# Designing a nanobody against a Reyranella sigma factor

The surface this nanobody covers is mostly helical, with aliphatic and aromatic side chains in the middle, a phenylalanine-bearing loop on one side and arginines at the edges. It belongs to a sigma factor from Reyranella, and the sequence shown may be just one domain of that protein. All structures and binding changes here come from computation, and none has been observed in an experiment.

Target sequence: MTISSIALPAAPTPALCRQWYERHDISAAVGLARRHRQLVVDIAASYAANGRPCSDLIAEGQVGLMRAICRFDPDGGFCFEVCAALHVHAAIFDRVRGRAG

Starting nanobody: EVQLVESGGGLVQPGGSLRLSCAASGRTSSIYAVGWFRQAPGKGRELVASIIIEAGATYYPDSVEGRFTISRDNAKRMVYLQMNSLRAEDTAVYYCAAILEGDDDLNFNYWGQGTQVTVSS

This is the structural model for those sequences.
Amino acid sequence: MTISSIALPAAPTPALCRQWYERHDISAAVGLARRHRQLVVDIAASYAANGRPCSDLIAEGQVGLMRAICRFDPDGGFCFEVCAALHVHAAIFDRVRGRAG
Amino acid sequence: EVQLVESGGGLVQPGGSLRLSCAASGRTSSIYAVGWFRQAPGKGRELVASIIIEAGATYYPDSVEGRFTISRDNAKRMVYLQMNSLRAEDTAVYYCAAILEGDDDLNFNYWGQGTQVTVSS
């Protein structure tokens, strides 16, 4: 066994959030965005009549996720996924409500 | 411009249930989301339930999932937390908090004064 064969644990979401929040580590922000891509798709699907969101809803949700990454305070008393859900829903809801009105 | 008042706290035996209420007044039509937080002595504040009002989407941390249920009655301007199967570690002051539409950061910026929940034999 070589040292390189020792598997490092995947950085958990709280660690990525801390790395971004304290050091503005771009790779941590990219990791957060990549890891939570499915969260965006799932939320966008809840706004689609057939459960298959169009690319515009997913793109709007992605803007919400990026806002969450930029604004998340890891000491605020809730996990990143709650912050992400709040921002993704808000971004998509504003688009849907604006199109309806 | 939004005021929140919690009620329903008290002393309960382990395994028991309580229902907390959060009464909102003021510009309540602007409320985007409500969360229930708790804080035990010497510990940080922790979210235990949240709801996005228009979407009805709810979130619970693992420590309370299956035991706590958040719900809303928009006509009465009320949000509730049903707490079942209570444990000693649920002992805390419980706060309701709100996010308003139009807040740039979507932060819980409006807080009630809290209601004490004590789970003890």

Numbering runs sequentially along each chain, without an antibody scheme. Each candidate is built from, and compared with, the best design so far, which I call the working design.

## CDR1 and CDR3 along the target helix

Against the starting design, Y32->W + E101->R is predicted to leave the nanobody a poorer binder. In CDR1, Y32 rests on the target's L86 and A90 and hydrogen bonds to their backbone. Tryptophan gives up that bonding and lies against target H89, A90 and F93. In CDR3, E101 forms a salt bridge with the target's R97, whereas arginine only grazes target F93. The bridge from binder D105 to target R71 also disappears. The bulkier ring and the lost polar contacts are both possible causes, and the starting design stays.

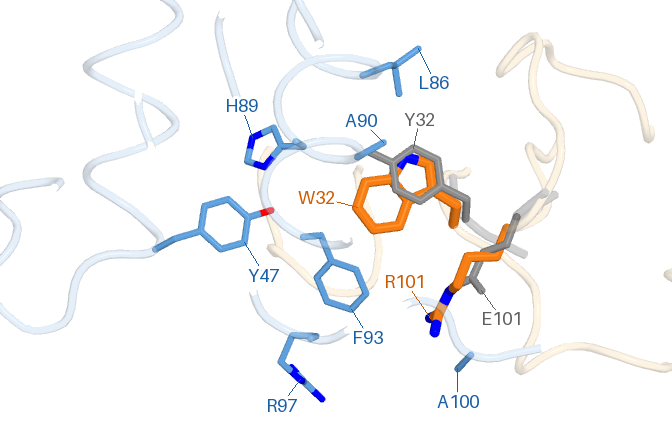
Y32->W + E101->R near target L86, H89, A90, F93 and R97, with old side chains in gray, new ones in orange and target residues in blue. In every panel, a dashed line is a polar contact in that particular model; only those that persist from model to model count as bonds in the text.

Upon L100->R + D105->P + L106->T, all in CDR3, the complex is predicted to form more readily. Position 100 makes no lasting contact before or after. D105 has a salt bridge to target R71 and a backbone hydrogen bond to target H87, which proline trades for packing on H87 and A90. The smaller T106 keeps leucine's contacts with target L86 and H87 and adds F78 and C83.

Elsewhere, binder D104 takes over the bridge to R71, Y59 reaches target H89 and P61 reaches target C79, while I99 leaves target L86. The loop may be stiffer and better seated, though no single substitution can take the credit. This becomes the working design.

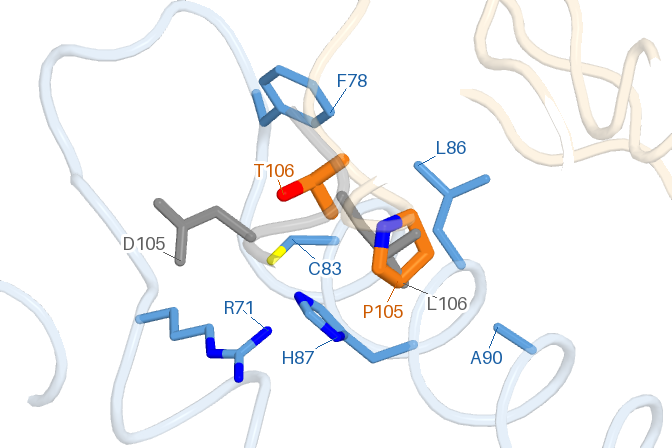
L106->T + D105->P beside target R71, F78, C83, L86, H87 and A90.

With Y32->F + P105->A, the predicted association seems to hold. Without the hydroxyl, residue 32 loses its hydrogen bonds to the target backbone, but the ring now covers target H89 and F93 as well as A90. Alanine at 105 keeps target H87 and loses A90, and binder F108 picks up target L86. Gains and losses may cancel, and neither substitution is carried forward.

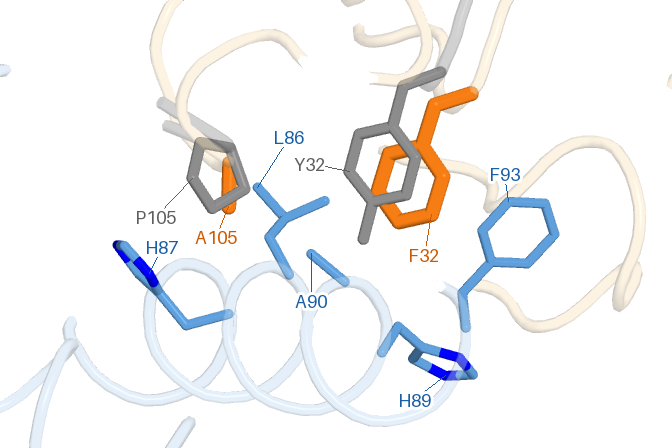
Y32->F + P105->A with target L86, H87, H89, A90 and F93.

Should T106->S + F108->P be adopted, the target is expected to be held far more weakly. Both CDR3 residues normally touch the target's F78, and T106 also meets C83, L86 and H87. The variant cannot be placed reliably, so its contacts are unknown. Removing a methyl group and an aromatic ring plausibly strips this hydrophobic patch, and proline may also distort the loop. The pair is dropped.

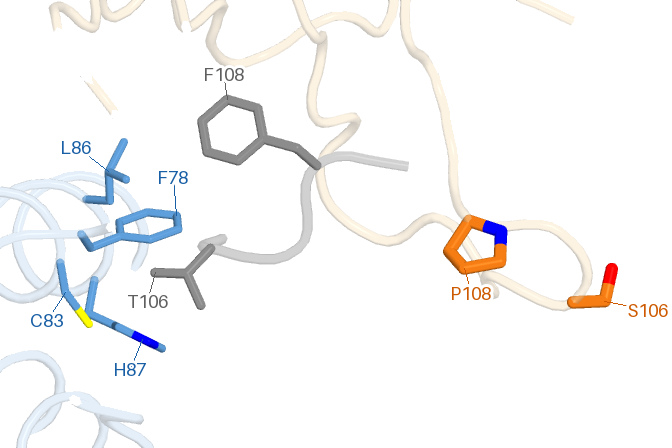
T106->S + F108->P laid onto the working design's pose, near target F78, C83, L86 and H87.

## CDR2 and the contact with target R71

Against the working design, Y59->G + D104->G is predicted to give a much poorer binder. Y59 in CDR2 lies across target V82, A85 and H89 and hydrogen bonds to H89, while glycine hardly reaches V82. G104 loses the salt bridge to target R71 and finds nothing in its place. Separate parts of the interface are lost together, so the cost cannot be divided between them. Both original residues stay.

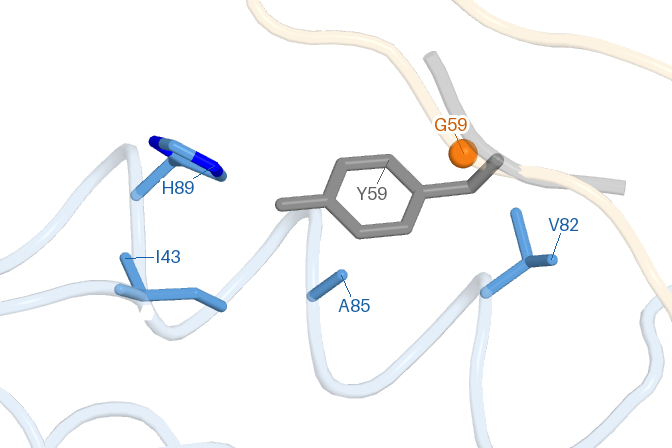
Y59->G opposite target V82, A85 and H89.

Upon A55->N + Y59->Q + P105->Y, the modelled complex forms far less readily. A55 in CDR2 only brushes target Y47 and H89, and asparagine adds a hydrogen bond to Y47. Q59 keeps target V82 and A85 but loses H89. Y105 touches target H87 and A90, as proline does.

Around them, binder T106 moves off target F78 and L86 toward R71, and P61 leaves target C79, although F108 gains L86. My reading is that the new hydrogen bond cannot pay for the disturbed packing. The candidate is set aside.

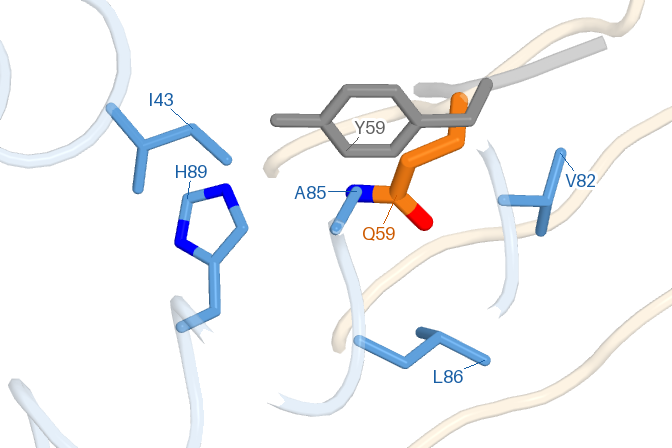
Y59->Q with target V82, A85, L86 and H89.

With V34->M + D104->P, the predicted association seems to deteriorate sharply, and no dependable model of the complex emerges. V34 in CDR1 has no regular contact with the target, so a longer side chain would probably act through the nanobody's own packing. Proline at 104 removes the charge that pairs with target R71 and constrains the backbone just before P105. Either could matter, and neither is kept.

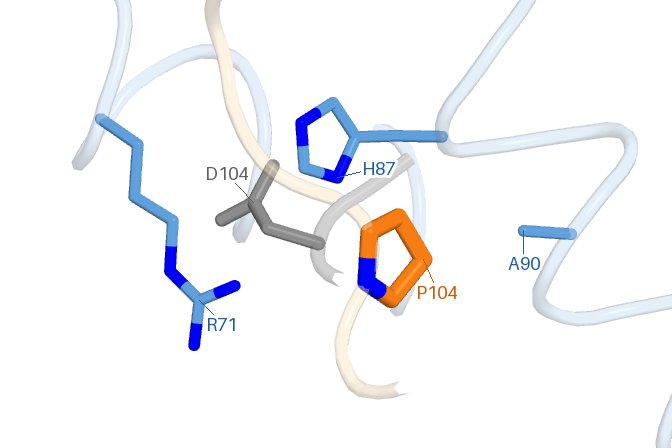
D104->P near target R71, H87 and A90.

## The face around target H89, A90 and F93

Should Y32->T + S50->D be adopted, the target is predicted to be held much more weakly. The binding geometry is too uncertain to read contacts from. Threonine is probably too short to replace the tyrosine ring on target A90. S50 in CDR2 just touches target V82, so aspartate would put a charge beside a nonpolar side chain. The working design is unchanged.

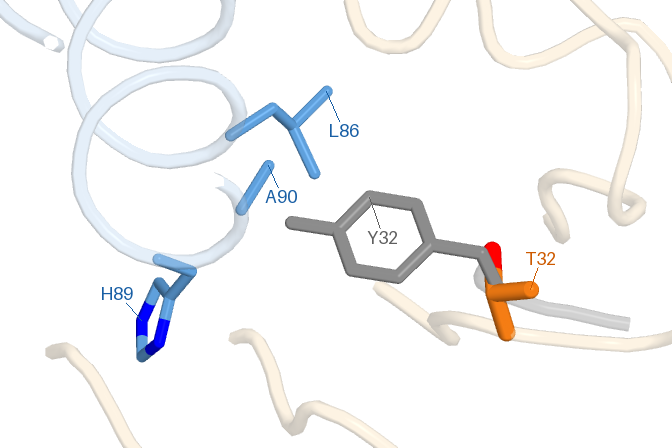
Y32->T beside target L86, H89 and A90.

Against the working design, E54->Y + E101->L is predicted to leave binding about the same. E54 in CDR2 sits against target F93, and tyrosine keeps that contact while adding target Y47. L101 still meets F93 but cannot form glutamate's salt bridge with target R97. Binder D104 also loses its bridge to target R71, which instead hydrogen bonds to the backbone of binder D103. These bridges therefore look replaceable when other contacts appear. With no clear gain, the pair is not adopted.

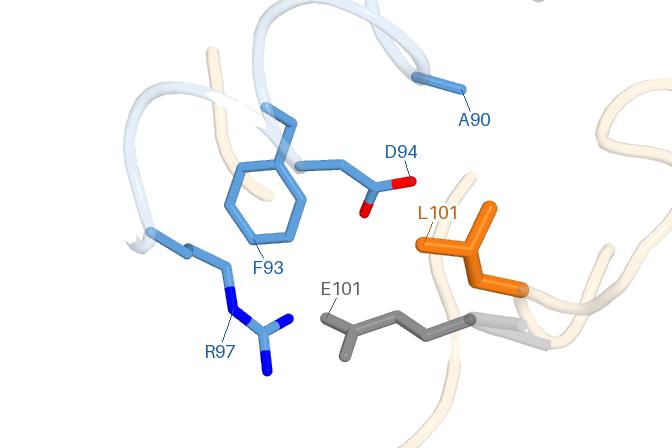
E101->L near target A90, F93, D94 and R97.

Upon Y32->L + Y59->H, the complex is expected to form much less readily, and the model settles on no trustworthy arrangement. Leucine is hydrophobic but lacks the flat ring and hydroxyl that Y32 presents to target L86 and A90. Histidine keeps a ring at 59, but a smaller, more polar one that may not span target V82, A85 and H89. Both tyrosines stay.

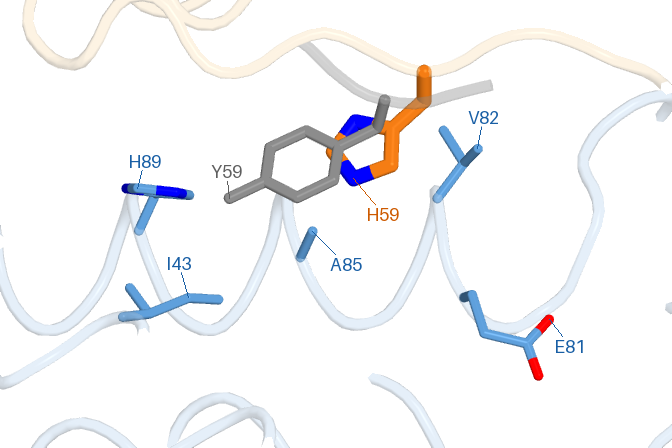
Y59->H facing target V82, A85 and H89.

With Y32->K + S50->H + D104->K, the computed association seems to deteriorate severely. No reliable complex is available, so the explanation rests on chemistry. K32 brings a charge to the patch at target A90, H50 adds bulk near target V82, and K104 turns attraction to target R71 into likely repulsion. None is carried forward.

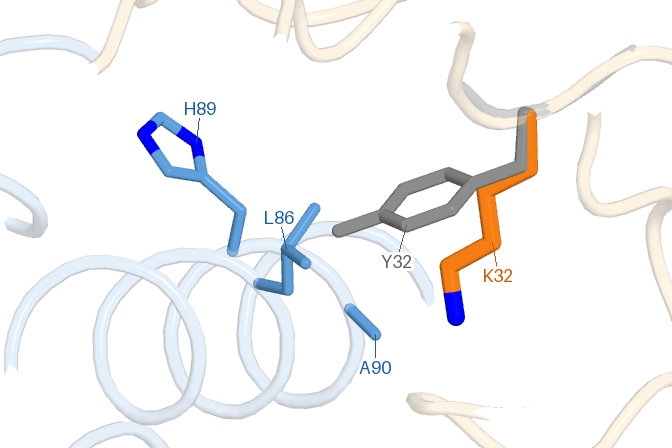
Y32->K laid onto the working design's pose, beside target L86, H89 and A90.

Should Y32->F + A55->G be adopted, the target is predicted to be held more tightly. F32 again exchanges hydrogen bonds to the target backbone for broader packing over H89, A90 and F93. G55 gives up alanine's faint contacts with target Y47 and H89, and may let the CDR2 turn relax. Since Y32->F is neutral when paired with P105->A, either that alanine masks a benefit or the glycine contributes here. This is the new working design.

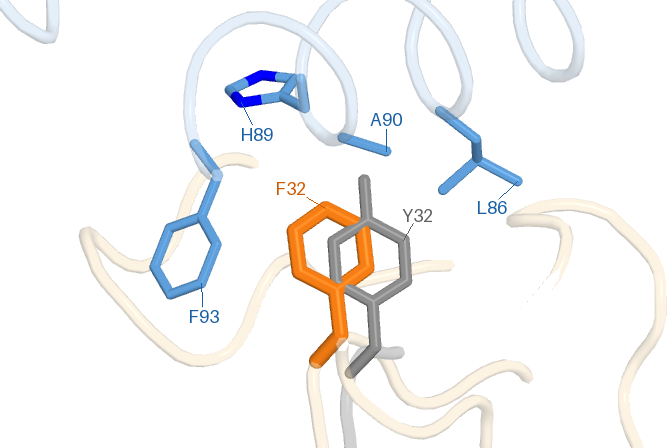
Y32->F against target L86, H89, A90 and F93.

Against the working design, F32->I + A57->S + D104->F is predicted to make a far poorer binder, with no credible placement on the target. Branched isoleucine is unlikely to cover target H89, A90 and F93 as the ring does. A57 in CDR2 has only a glancing contact with H89, while F104 removes the acidic partner of target R71. Positions 32 and 104 are the likelier causes, and all three substitutions are discarded.

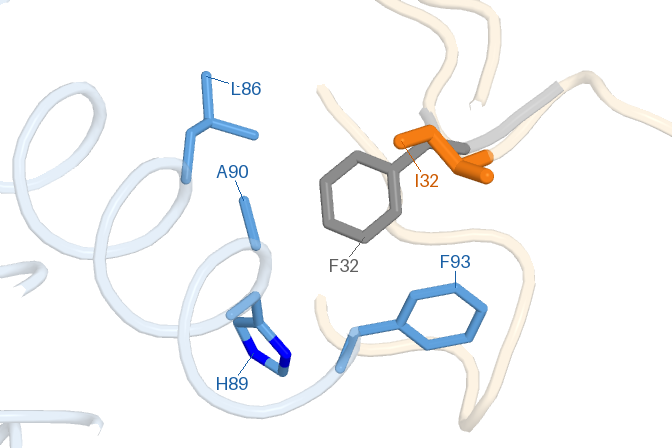
F32->I laid onto the working design's pose, near target L86, H89, A90 and F93.

## CDR3 and the start of CDR2

Upon S50->W + P105->T, the complex is predicted to form far less readily, and its structure is left uncertain. Tryptophan may simply not fit where serine skims target V82. Threonine replaces a proline that now nestles against target L86, H87 and A90, and probably loosens the loop. The working design keeps S50 and P105.

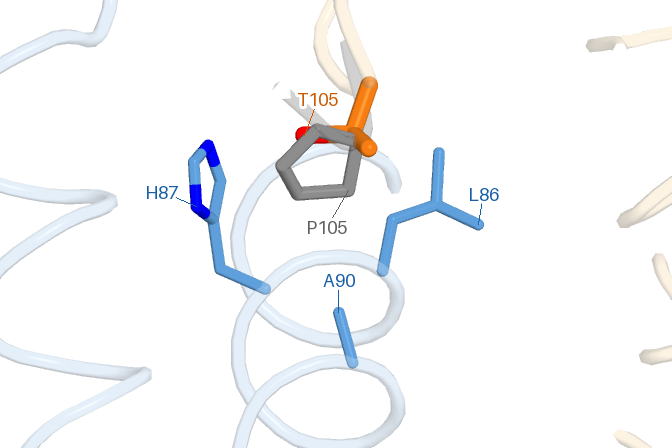
P105->T with target L86, H87 and A90.

With I99->V + E101->R, the predicted association seems to improve. Neither isoleucine nor valine at 99 makes sustained contact with the target. R101 still packs on target F93 but loses the salt bridge to R97, so the contacts do not explain the gain. E101->R also appears in the poorer first candidate, which suggests that its partner substitution or the surrounding loop matters. Both substitutions enter the working design.

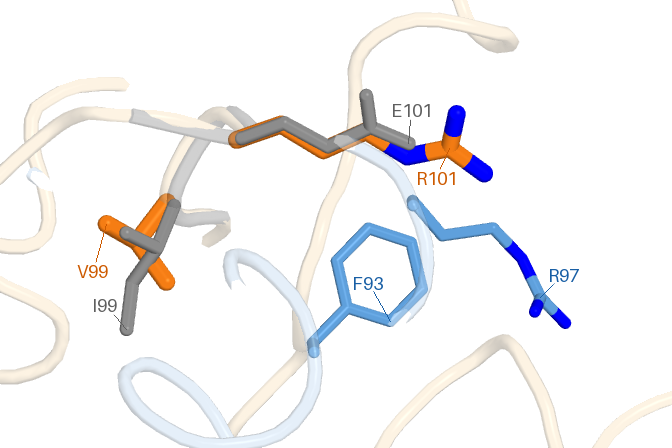
E101->R + I99->V near target F93 and R97.

Should S50->G + R101->N be adopted, the target is expected to be held about equally tightly. Glycine loses only serine's marginal contacts with target V82 and L86, and N101 meets target F93 as arginine does. A positive charge at 101 thus seems unnecessary. The working design stays as it is.

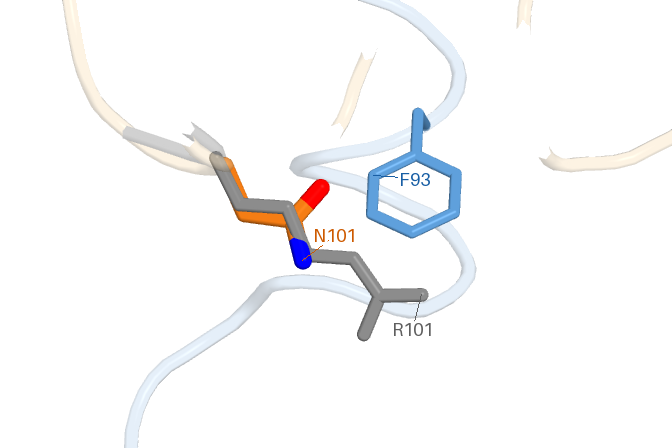
R101->N beside target F93.

## What this target wants from a binder

The best design overall carries Y32->F + A55->G + I99->V + L100->R + E101->R + D105->P + L106->T. It is predicted to bind far better than the start, and its interface is modelled with confidence.

Final nanobody: EVQLVESGGGLVQPGGSLRLSCAASGRTSSIFAVGWFRQAPGKGRELVASIIIEGGATYYPDSVEGRFTISRDNAKRMVYLQMNSLRAEDTAVYYCAAVRRGDDPTNFNYWGQGTQVTVSS

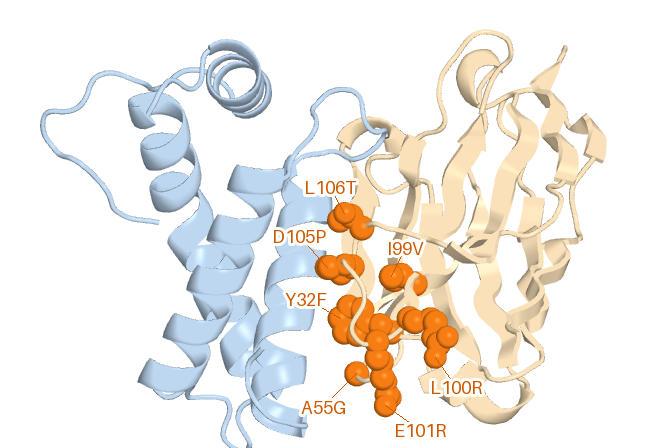
The whole final complex, with the target in pale blue, the binder in pale orange and side chains that differ from the start as orange spheres.

The predictions favor close packing along the target helix from V82 to F93. Binder position 32 suits a six-membered aromatic ring, with phenylalanine covering H89, A90 and F93. Position 59 suits tyrosine, which spans V82, A85 and H89 and hydrogen bonds to the histidine. In CDR3, the favored set is P105 against target L86, H87 and A90, a compact T106 against F78, C83 and L86, and an aromatic F108 against F78 and L86.

The nanobody framework holds the target's loop, although no candidate tests these positions. Binder F37 and L47 meet target F78, L47 forms a backbone hydrogen bond with G77, E46 touches G77, and P61 touches C79.

At the edges, the predictions favor keeping binder D104 opposite target R71. Every candidate that replaces it fares far worse, even though the bridge itself can give way to a backbone hydrogen bond. Position 101 is more permissive, with glutamate, leucine, arginine and asparagine all reaching target F93. In the final model, binder E54 supplies the salt bridge to target R97.

The predictions argue against nonaromatic residues at binder position 32, replacing Y59, bulk or charge at 50, and trimming 106 and 108 together. Every candidate combines substitutions, so these preferences are inferred from patterns across candidates and remain untested one at a time.